# A helical minibinder against ribosomal protein uL10

The starting design was a 64-residue, two-helix minibinder set against large ribosomal subunit protein uL10 from an unclassified Candidatus Margulisiibacteriota bacterium. All structures and binding effects described here were computed, and none was measured.

Target sequence: MVRPEKVKVVDETRSIIDESSIAIVADYRGTNVTKLNELRNKLRESDTVCKVLKNTLVKIALTEAKVPFNEELFVGPSIFIFGKSDPVTPAKVLADFAKNNEFFKVKGGFLDKKQITIADIKNLASLPNREQLIAQVIGTMNAPIRGLVTVLSGPMRNFANVIEAIRKQKEDGNQ

Starting binder: SEEMIEILYDFPVANFRKSVEARITIEDMVAKGFSEEEVLAKANEFEKQLDAIEDYALEQLENL

Backbone model:
């Protein structure tokens, strides 16, 4: 029989998952409590929920929410960071924290209830913040605004080239 | 110009979200054995959606 406390944790986790645009999963072993509290304080500024949760309960919540996941994501104890509105800020905070804390390791996450990789989280963290955008606008004051929009789209738009490569490979390989 | 910065902040995020959706969908279709024609048609649909996201951002900027 599942204890009522576990059912409540699963239900609360399901609710957080439904409200969140991003979830980041990290292994926190070797990171002392003082450093983890620094992380929690930084995240508190950005509409996030940061919790150490049992992987088995999170997997139940994901299954109930019909969110597919790879079991390997949940090997080892995990801390979970859920961002409700802005996916960029939590990703930036965690990427910077992992860089400065040797034993804190991002394992992956979810964006819009789809599992994403460590590489995806790094790419998300690389998007410019408002200060960087202000500097770019000032630096391009006389340049066409379309050019700036094009530069901002560049890192994530490669699958058109992949499609073309598949098409060319088919022309060569099917001869 | 605060409105301009907000549009320029939101656009890369929307582009990233759609790009991730596109990649995951295409990978799933390939894994399930969809034909090249079906995969390319879906990929072209996603390319049009990415174009629409960019065009919307440019439209908002032009109306400032």
């Amino acid at each position: 029989m599942v204890r009522p406390e576990k059912v409540k944790v699963v239900d609360e986790t399901r609710s957080i998952i439904d409200e969140s645009s991003i979830a980041i999963v990290a292994d926190y072993r070797g990171t002392n409590v003082t450093k983890l509290n620094e992380l929690r304080n930084k995240l508190r500024e950005s509409d996030t929920v940061c919790k150490v949760l049992k992987n088995t309960l999170v997997k139940i919540a994901l299954t109930e929410a019909k969110v597919p996941f790879n079991e390997e994501l949940f090997v080892g104890p995990s801390i979970f960071i859920f961002g409700k509105s802005d996916p960029v800020t939590p990703a930036k905070v965690l990427a910077d924290f992992a860089k400065n804390n040797e034993f804190f390791k991002v394992k992956g996450g979810f964006l819009d209830k789809k599992q994403i990789t460590i590489a995806d989280i790094k790419n998300l963290a690389s998007l410019p913040n408002r200060e960087q955008l202000i500097a770019q606008v000032i630096g391009t004051m006389n340049a066409p605004i379309r050019g700036l929009v094009t530069v901002l789209s560049g890192p994530m738009r490669n699958f058109a080239n992949v499609i073309e490569a598949i098409r060319k490979q088919k022309e060569d390989g099917n001869q | 110009s605060e409105e301009m910065i907000e549009i320029l902040y939101d656009f890369p995020v929307a582009n990233f979200r759609k790009s991730v959706e596109a990649r995951i969908t295409i990978e799933d279709m390939v894994a399930k054995g969809f034909s090249e024609e079906e995969v390319l048609a879906k990929a072209n649909e996603f390319e049009k959606q990415l174009d629409a996201i960019e065009d919307y951002a440019l439209e908002q900027l032009e109306n400032l």

Helix 1 of the binder ran from the target's Arg130 and Leu133, past Leu152 and Met156, to the strand residues Leu111 and Lys114. Helix 2 came back along a helical stretch of the target, from Lys170 to Arg146. Each mutant was made from the best design so far, the incumbent, and compared with it.

## Helix 1 and the flanking charges

The first mutant carried L8P, at a binder leucine that rested against the target's Leu133 and Leu148. It came out far behind in the prediction, with no reliable placement on the target. Proline lacks a backbone amide hydrogen and probably disrupted helix 1.

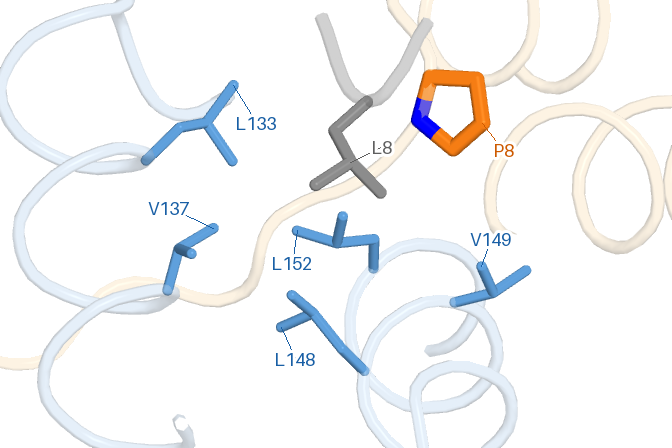
L8P overlaid on the incumbent's pose near Leu133 and Leu148, with the old side chain gray, the new one orange and target residues blue. Each close-up shows one of several predicted models, with close polar atoms joined by dashes; a bond that most other predictions lack is treated as absent in the text.

E21W, R23N and D51E came together. The binder's Glu21 had touched the target's Lys114, while Arg23 and Asp51 formed salt bridges with its Asp120 and Arg157. The modelled interface deteriorated sharply and the pose became uncertain. Losing the charge at position 23 may have contributed, but no substitution was isolated.

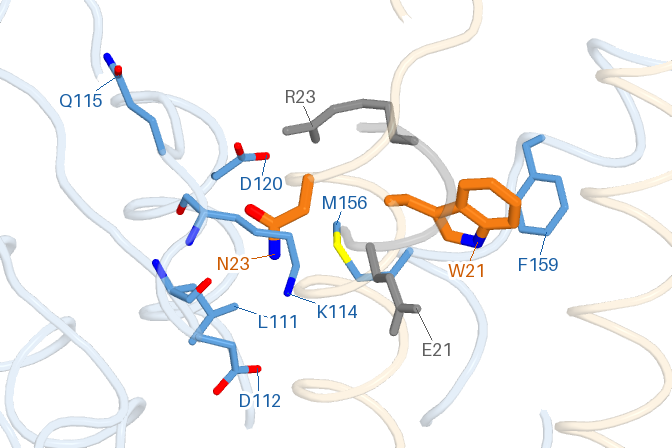
R23N and E21W overlaid on the incumbent's pose near the target's Lys114 and Asp120.

A22P replaced a helix 1 alanine lying against the target's Phe159. This mutant scored far below the incumbent and had no dependable binding mode. A proline within the helix was again the likely cause.

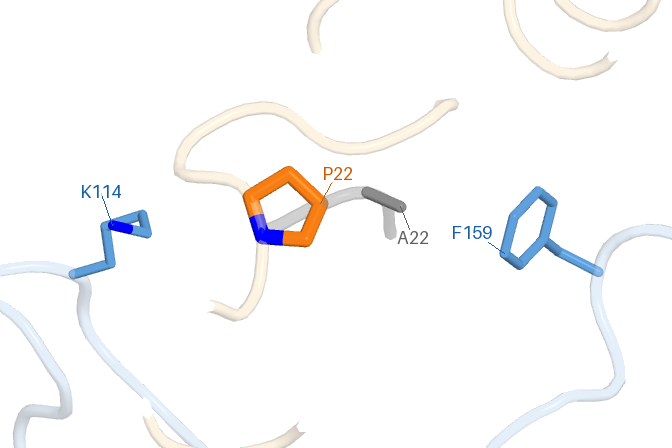
A22P overlaid on the incumbent's pose beside the target's Lys114 and Phe159.

## Hydrophobic patches and the edge of helix 2

On helix 2, E54Y changed a glutamate that touched the target's Val149 and paired with its Arg157. The prediction hardly moved, and the incumbent stayed. Tyrosine kept the Val149 contact and hydrogen-bonded to the target's Thr150, perhaps offsetting the lost salt bridge.

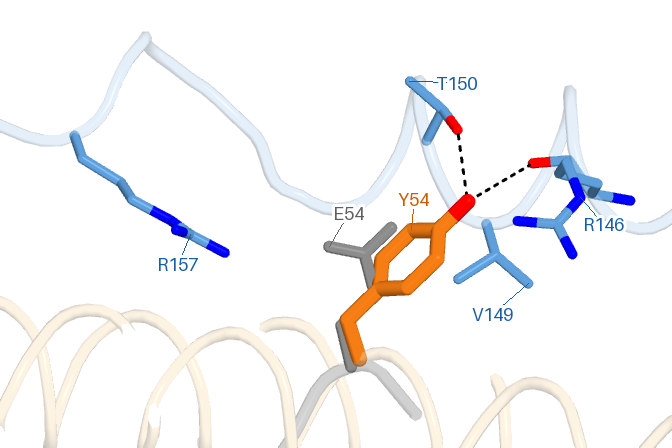
E54Y with the target's Val149, Thr150 and Arg157.

The next mutant combined L8N, F11S and A43L. Binder Leu8 had met target Leu133 and Leu148, Phe11 had covered Val149, Leu152 and Ser153, and Ala43 had touched Ile163. The combination was far inferior by the score and could not be placed with confidence. Putting small polar groups against a greasy surface was a plausible cause, though the individual effects remained unknown.

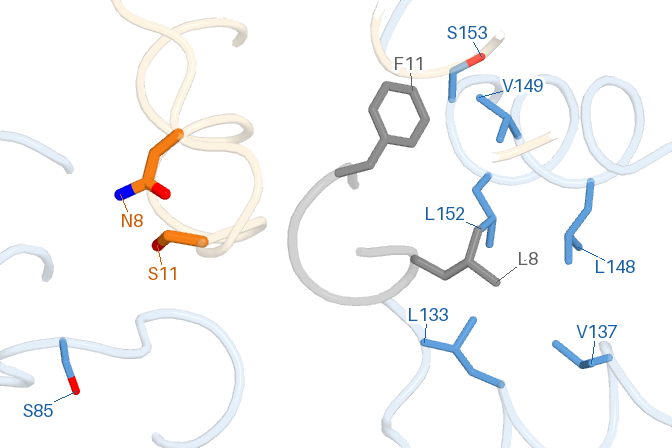
L8N and F11S overlaid on the incumbent's pose near the target's Leu133, Val149 and Leu152.

I5R and L8I altered neighbouring positions on helix 1, where Ile5 lay against the target's Arg130, Leu133 and Ile134, and Leu8 shared the Leu133 contact. The pair was expected to hurt binding, and no trustworthy pose emerged. Arginine may have been repelled by Arg130, or the branched isoleucine may have fitted poorly.

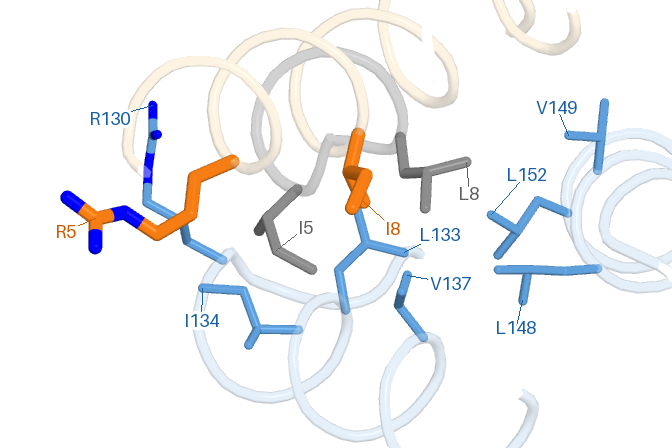
I5R and L8I near the target's Arg130, Leu133 and Ile134.

E36R reversed the charge of a helix 2 residue that touched the target's Ile166 and formed a salt bridge with Lys170. It scored level with the incumbent and was not kept. Arginine reached the target's Arg167 and paired with Glu171, suggesting that this edge offered a partner for either charge.

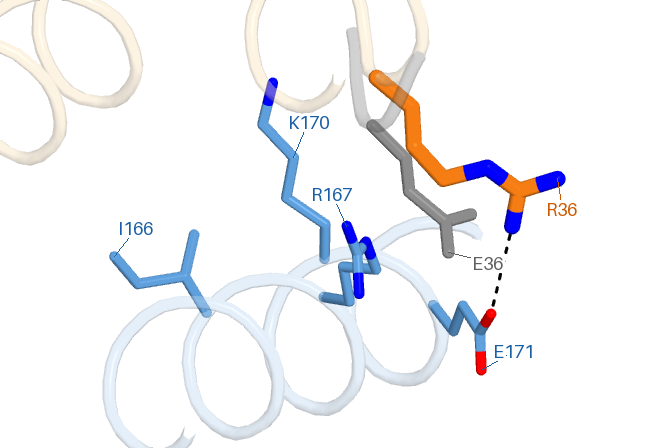
E36R among the target's Ile166, Arg167, Lys170 and Glu171.

F16N changed a helix 1 phenylalanine surrounded by the target's Leu111, Asp120, Asn123, Leu124 and Met156. The mutant came out behind in the prediction, its position on the target unresolved. Asparagine was presumably too small and polar to fill the ring's place.

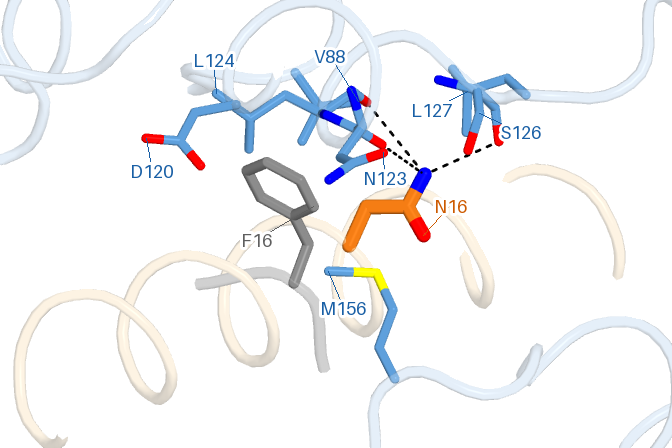
F16N near the target's Asn123, Leu124, Leu127 and Met156.

## Around the target's Pro128 loop and Lys114

P12Q replaced a proline within helix 1 that contacted the target's Leu127 and Leu152. The modelled interface improved, and this mutant became the incumbent. Glutamine hydrogen-bonded to the backbone of the target's Pro128 and touched Leu133. The new bond and a more regular helix could both have helped, even though the binder's Leu8 lost its original contacts.

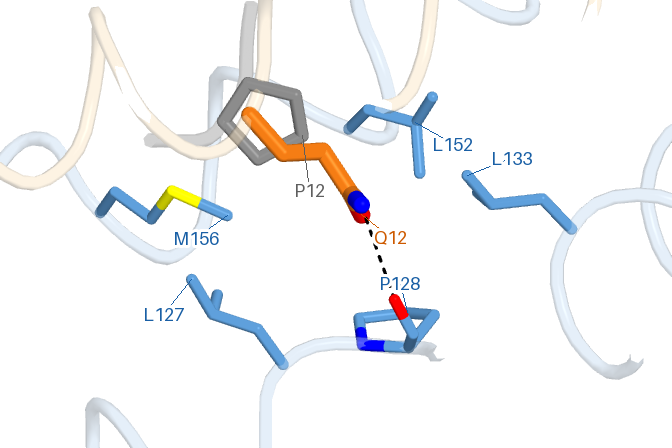
P12Q with the target's Leu127, Pro128, Leu133 and Leu152.

Y9N, E21Q and E47I followed. Binder Tyr9 had hydrogen-bonded to target Asp86 and leaned on Arg130 and Leu133, while Glu21 touched Lys114 and Glu47 touched Phe159. Together they scored below the incumbent. Ile47 kept its contact, but Asn9 and Gln21 only grazed the target, and the salt bridge from binder Glu6 to target Arg130 disappeared. Loss of the tyrosine seemed the likeliest cause, without being separable from the rest.

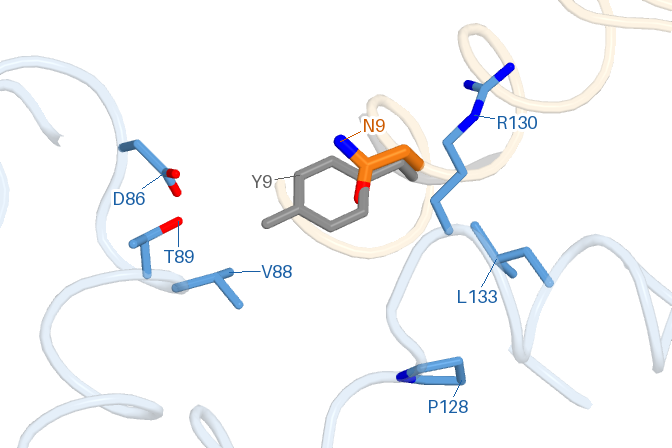
Y9N near the target's Asp86, Arg130 and Leu133.

M4Y and E21D changed binder residues that touched the target's Val137 and Lys114, respectively. This pair came out ahead in the prediction and was carried forward. Tyr4 stayed against Val137, Asp21 formed a salt bridge with Lys114, and the binder's Leu58 gained contact with target Ile145. The larger ring or the new charge pair might have supplied the benefit.

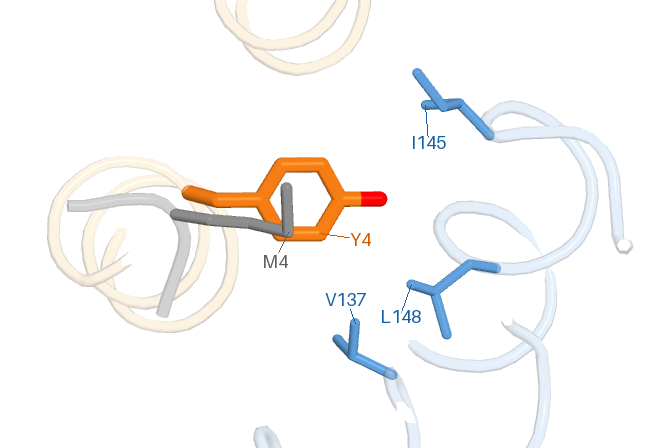
M4Y beside the target's Val137, Ile145 and Leu148.

## The Val149 helix and the strand surface

E54Y was tried on this new background, again replacing the glutamate that met the target's Val149 and Arg157. The score was essentially unchanged, so the incumbent remained. Tyrosine hydrogen-bonded to the target's Thr150 and the backbone of Arg146, apparently an even trade for the salt bridge.

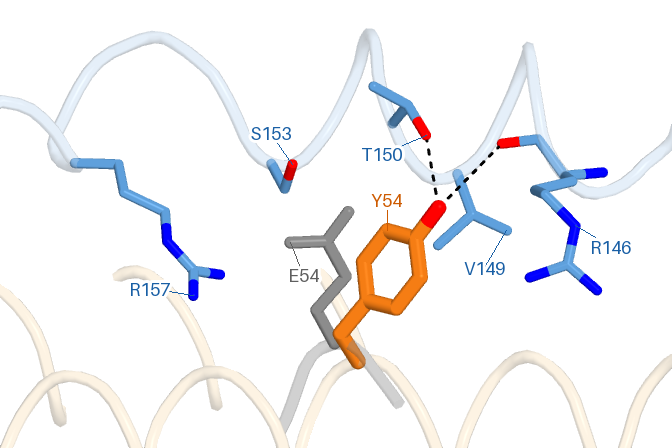
E54Y near the target's Arg146, Val149, Thr150 and Arg157.

F11Y added a hydroxyl to the binder ring covering target Val149, Leu152 and Ser153, while D21E lengthened the acid paired with Lys114. The mutant tied with the incumbent in the prediction and was set aside. Tyr11 preserved the ring's contacts, but Glu21 scarcely reached Lys114. Unless the two effects cancelled, that salt bridge contributed little.

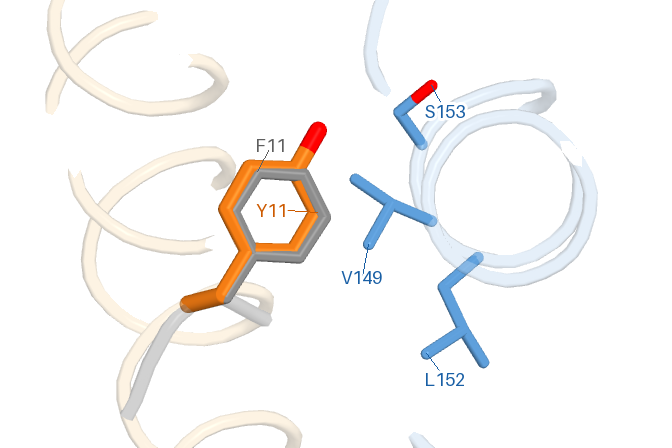
F11Y against the target's Val149, Leu152 and Ser153.

L40Y enlarged a helix 2 residue touching the target's Ile163 and Ile166. It was expected neither to help nor to hurt, and was not adopted. Tyrosine retained only the Ile163 contact, suggesting that little depended on the packing here.

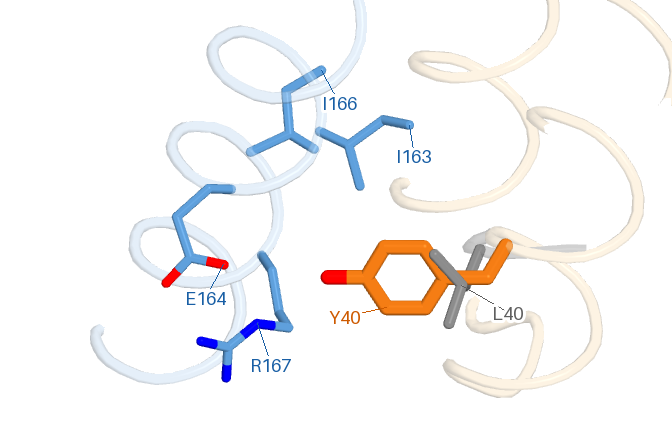
L40Y near the target's Ile163, Ile166 and Arg167.

V20W changed a helix 1 valine whose partner was the target's Leu111. The mutant was superior by the score and took over as incumbent. Tryptophan spread across the target's Leu111, Lys114, Gln115 and Ile116 and hydrogen-bonded to Asp120. Its broad ring probably covered surface that valine could not reach, with the indole NH suiting the nearby acid.

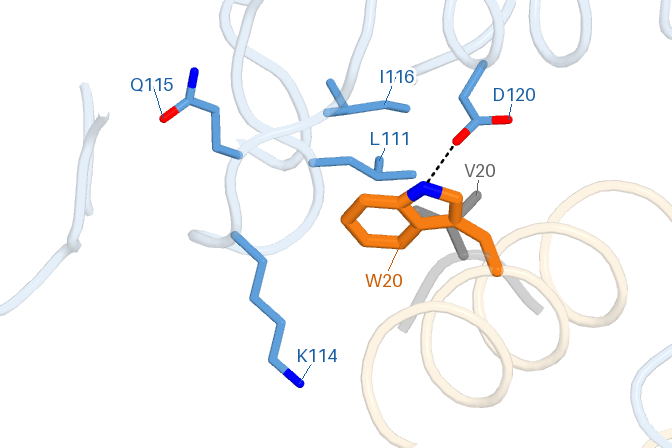
V20W with the target's Leu111, Lys114, Gln115, Ile116 and Asp120.

## Helix 2 and the Arg130 patch

E2D, at a binder position with no steady target contact, was paired with E54Y, at the glutamate bridging to the target's Arg157. The modelled interface was about as good as before, and neither substitution was kept. Asp2 found no lasting partner, while Tyr54 again hydrogen-bonded to the target's Thr150 and Arg146 backbone, consistent with an even exchange.

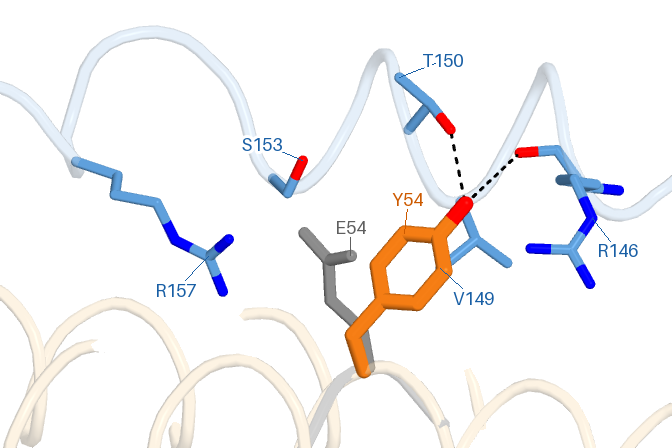
E54Y among the target's Arg146, Thr150, Ser153 and Arg157.

E2D then appeared with L40E and L58R. Binder Leu40 had touched target Ile163, and Leu58 had lain against Ile145, Arg146 and Val149. This mutant scored above the incumbent and replaced it. Arg58 kept the Val149 contact and hydrogen-bonded to target Thr150, whereas Asp2 and Glu40 made no steady contacts. The binder's Tyr4 shifted from Val137 to Ile145, and its Ala57 met Val149. Arg58 offered the most visible explanation, but was never tested alone.

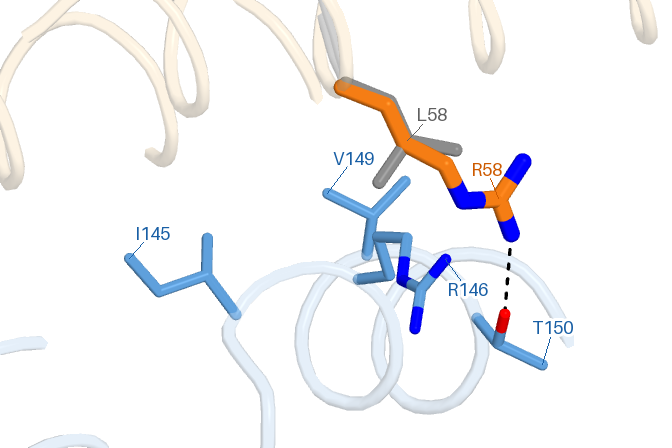
L58R near the target's Ile145, Arg146, Val149 and Thr150.

I5T and Q12E altered the binder isoleucine against target Arg130, Leu133 and Ile134, and the glutamine bonded to the Pro128 backbone. The modelled interface deteriorated. Thr5 no longer reached Ile134, and Glu12 lost the hydrogen bond and touched target Leu152 instead. Either loss could have mattered, since threonine offers less hydrophobic surface and a charged glutamate cannot donate to a backbone carbonyl.

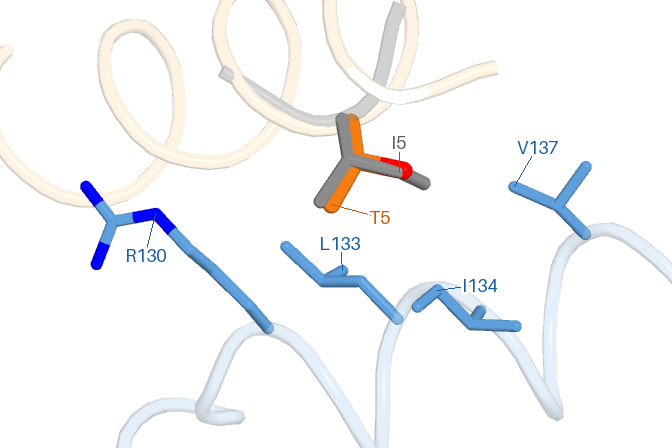
I5T beside the target's Arg130, Leu133 and Ile134.

Y9F and E54F changed the binder tyrosine bonded to target Asp86 and the glutamate then bonded to Ser153 and Arg157. The pair came out behind in the prediction. Phe9 kept its neighbours and added target Val88, and Phe54 lay against Val149 and Thr150, but the polar bonds were gone at both positions. Nonpolar contact apparently did not make up for them, though which loss mattered more was unclear.

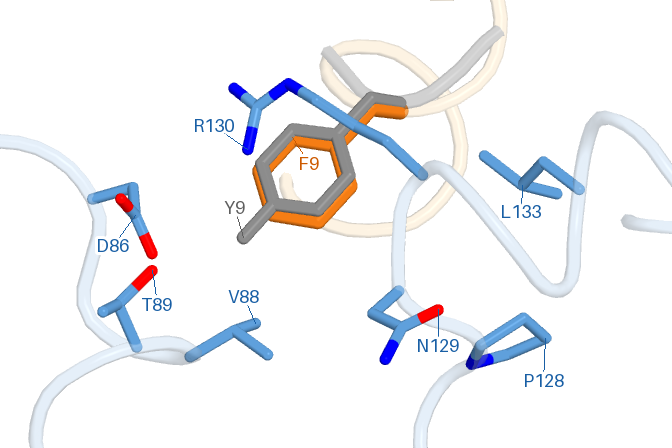
Y9F near the target's Asp86, Val88, Arg130 and Leu133.

## What the target wants from a binder

The best design overall carried E2D, M4Y, P12Q, V20W, E21D, L40E and L58R. It scored far above the starting design, with a confidently predicted interface.

Final binder: SDEYIEILYDFQVANFRKSWDARITIEDMVAKGFSEEEVEAKANEFEKQLDAIEDYAREQLENL

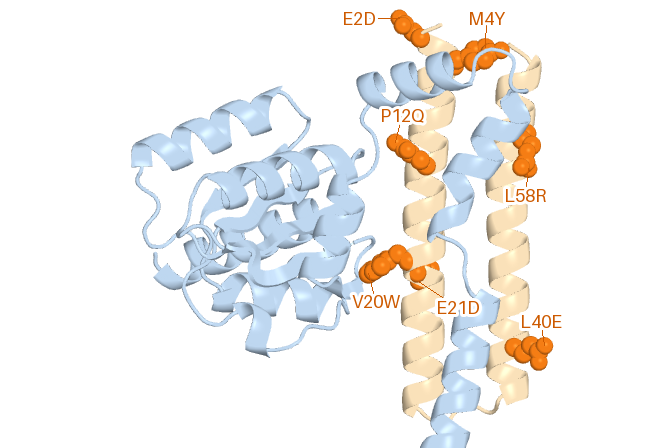
The final complex, with the target pale blue, the binder pale orange and side chains that differ from the start as orange spheres.

The predictions favored a continuous helix 1 with large hydrophobic side chains facing the target. Binder Phe16, against target Leu124, Leu127 and Met156, had the most direct support, along with Trp20 across the strand surface. Grouped substitutions also argued for keeping Ile5, Leu8 and an aromatic residue at position 11.

Among polar contacts, the predictions favored glutamine at binder position 12 for the target's Pro128 backbone and, less certainly, Tyr9 for its Asp86 and Arg23 for its Asp120. Position 54 accepted glutamate or tyrosine, both of which found polar partners. Tyr4, Asp21 and Arg58 belonged to improved mutants without earning individual credit, while positions 36 and 40 appeared tolerant.

The predictions counted against proline within helix 1, small polar residues in place of its hydrophobic anchors, and combinations that removed hydrogen bonds to the target without supplying new ones.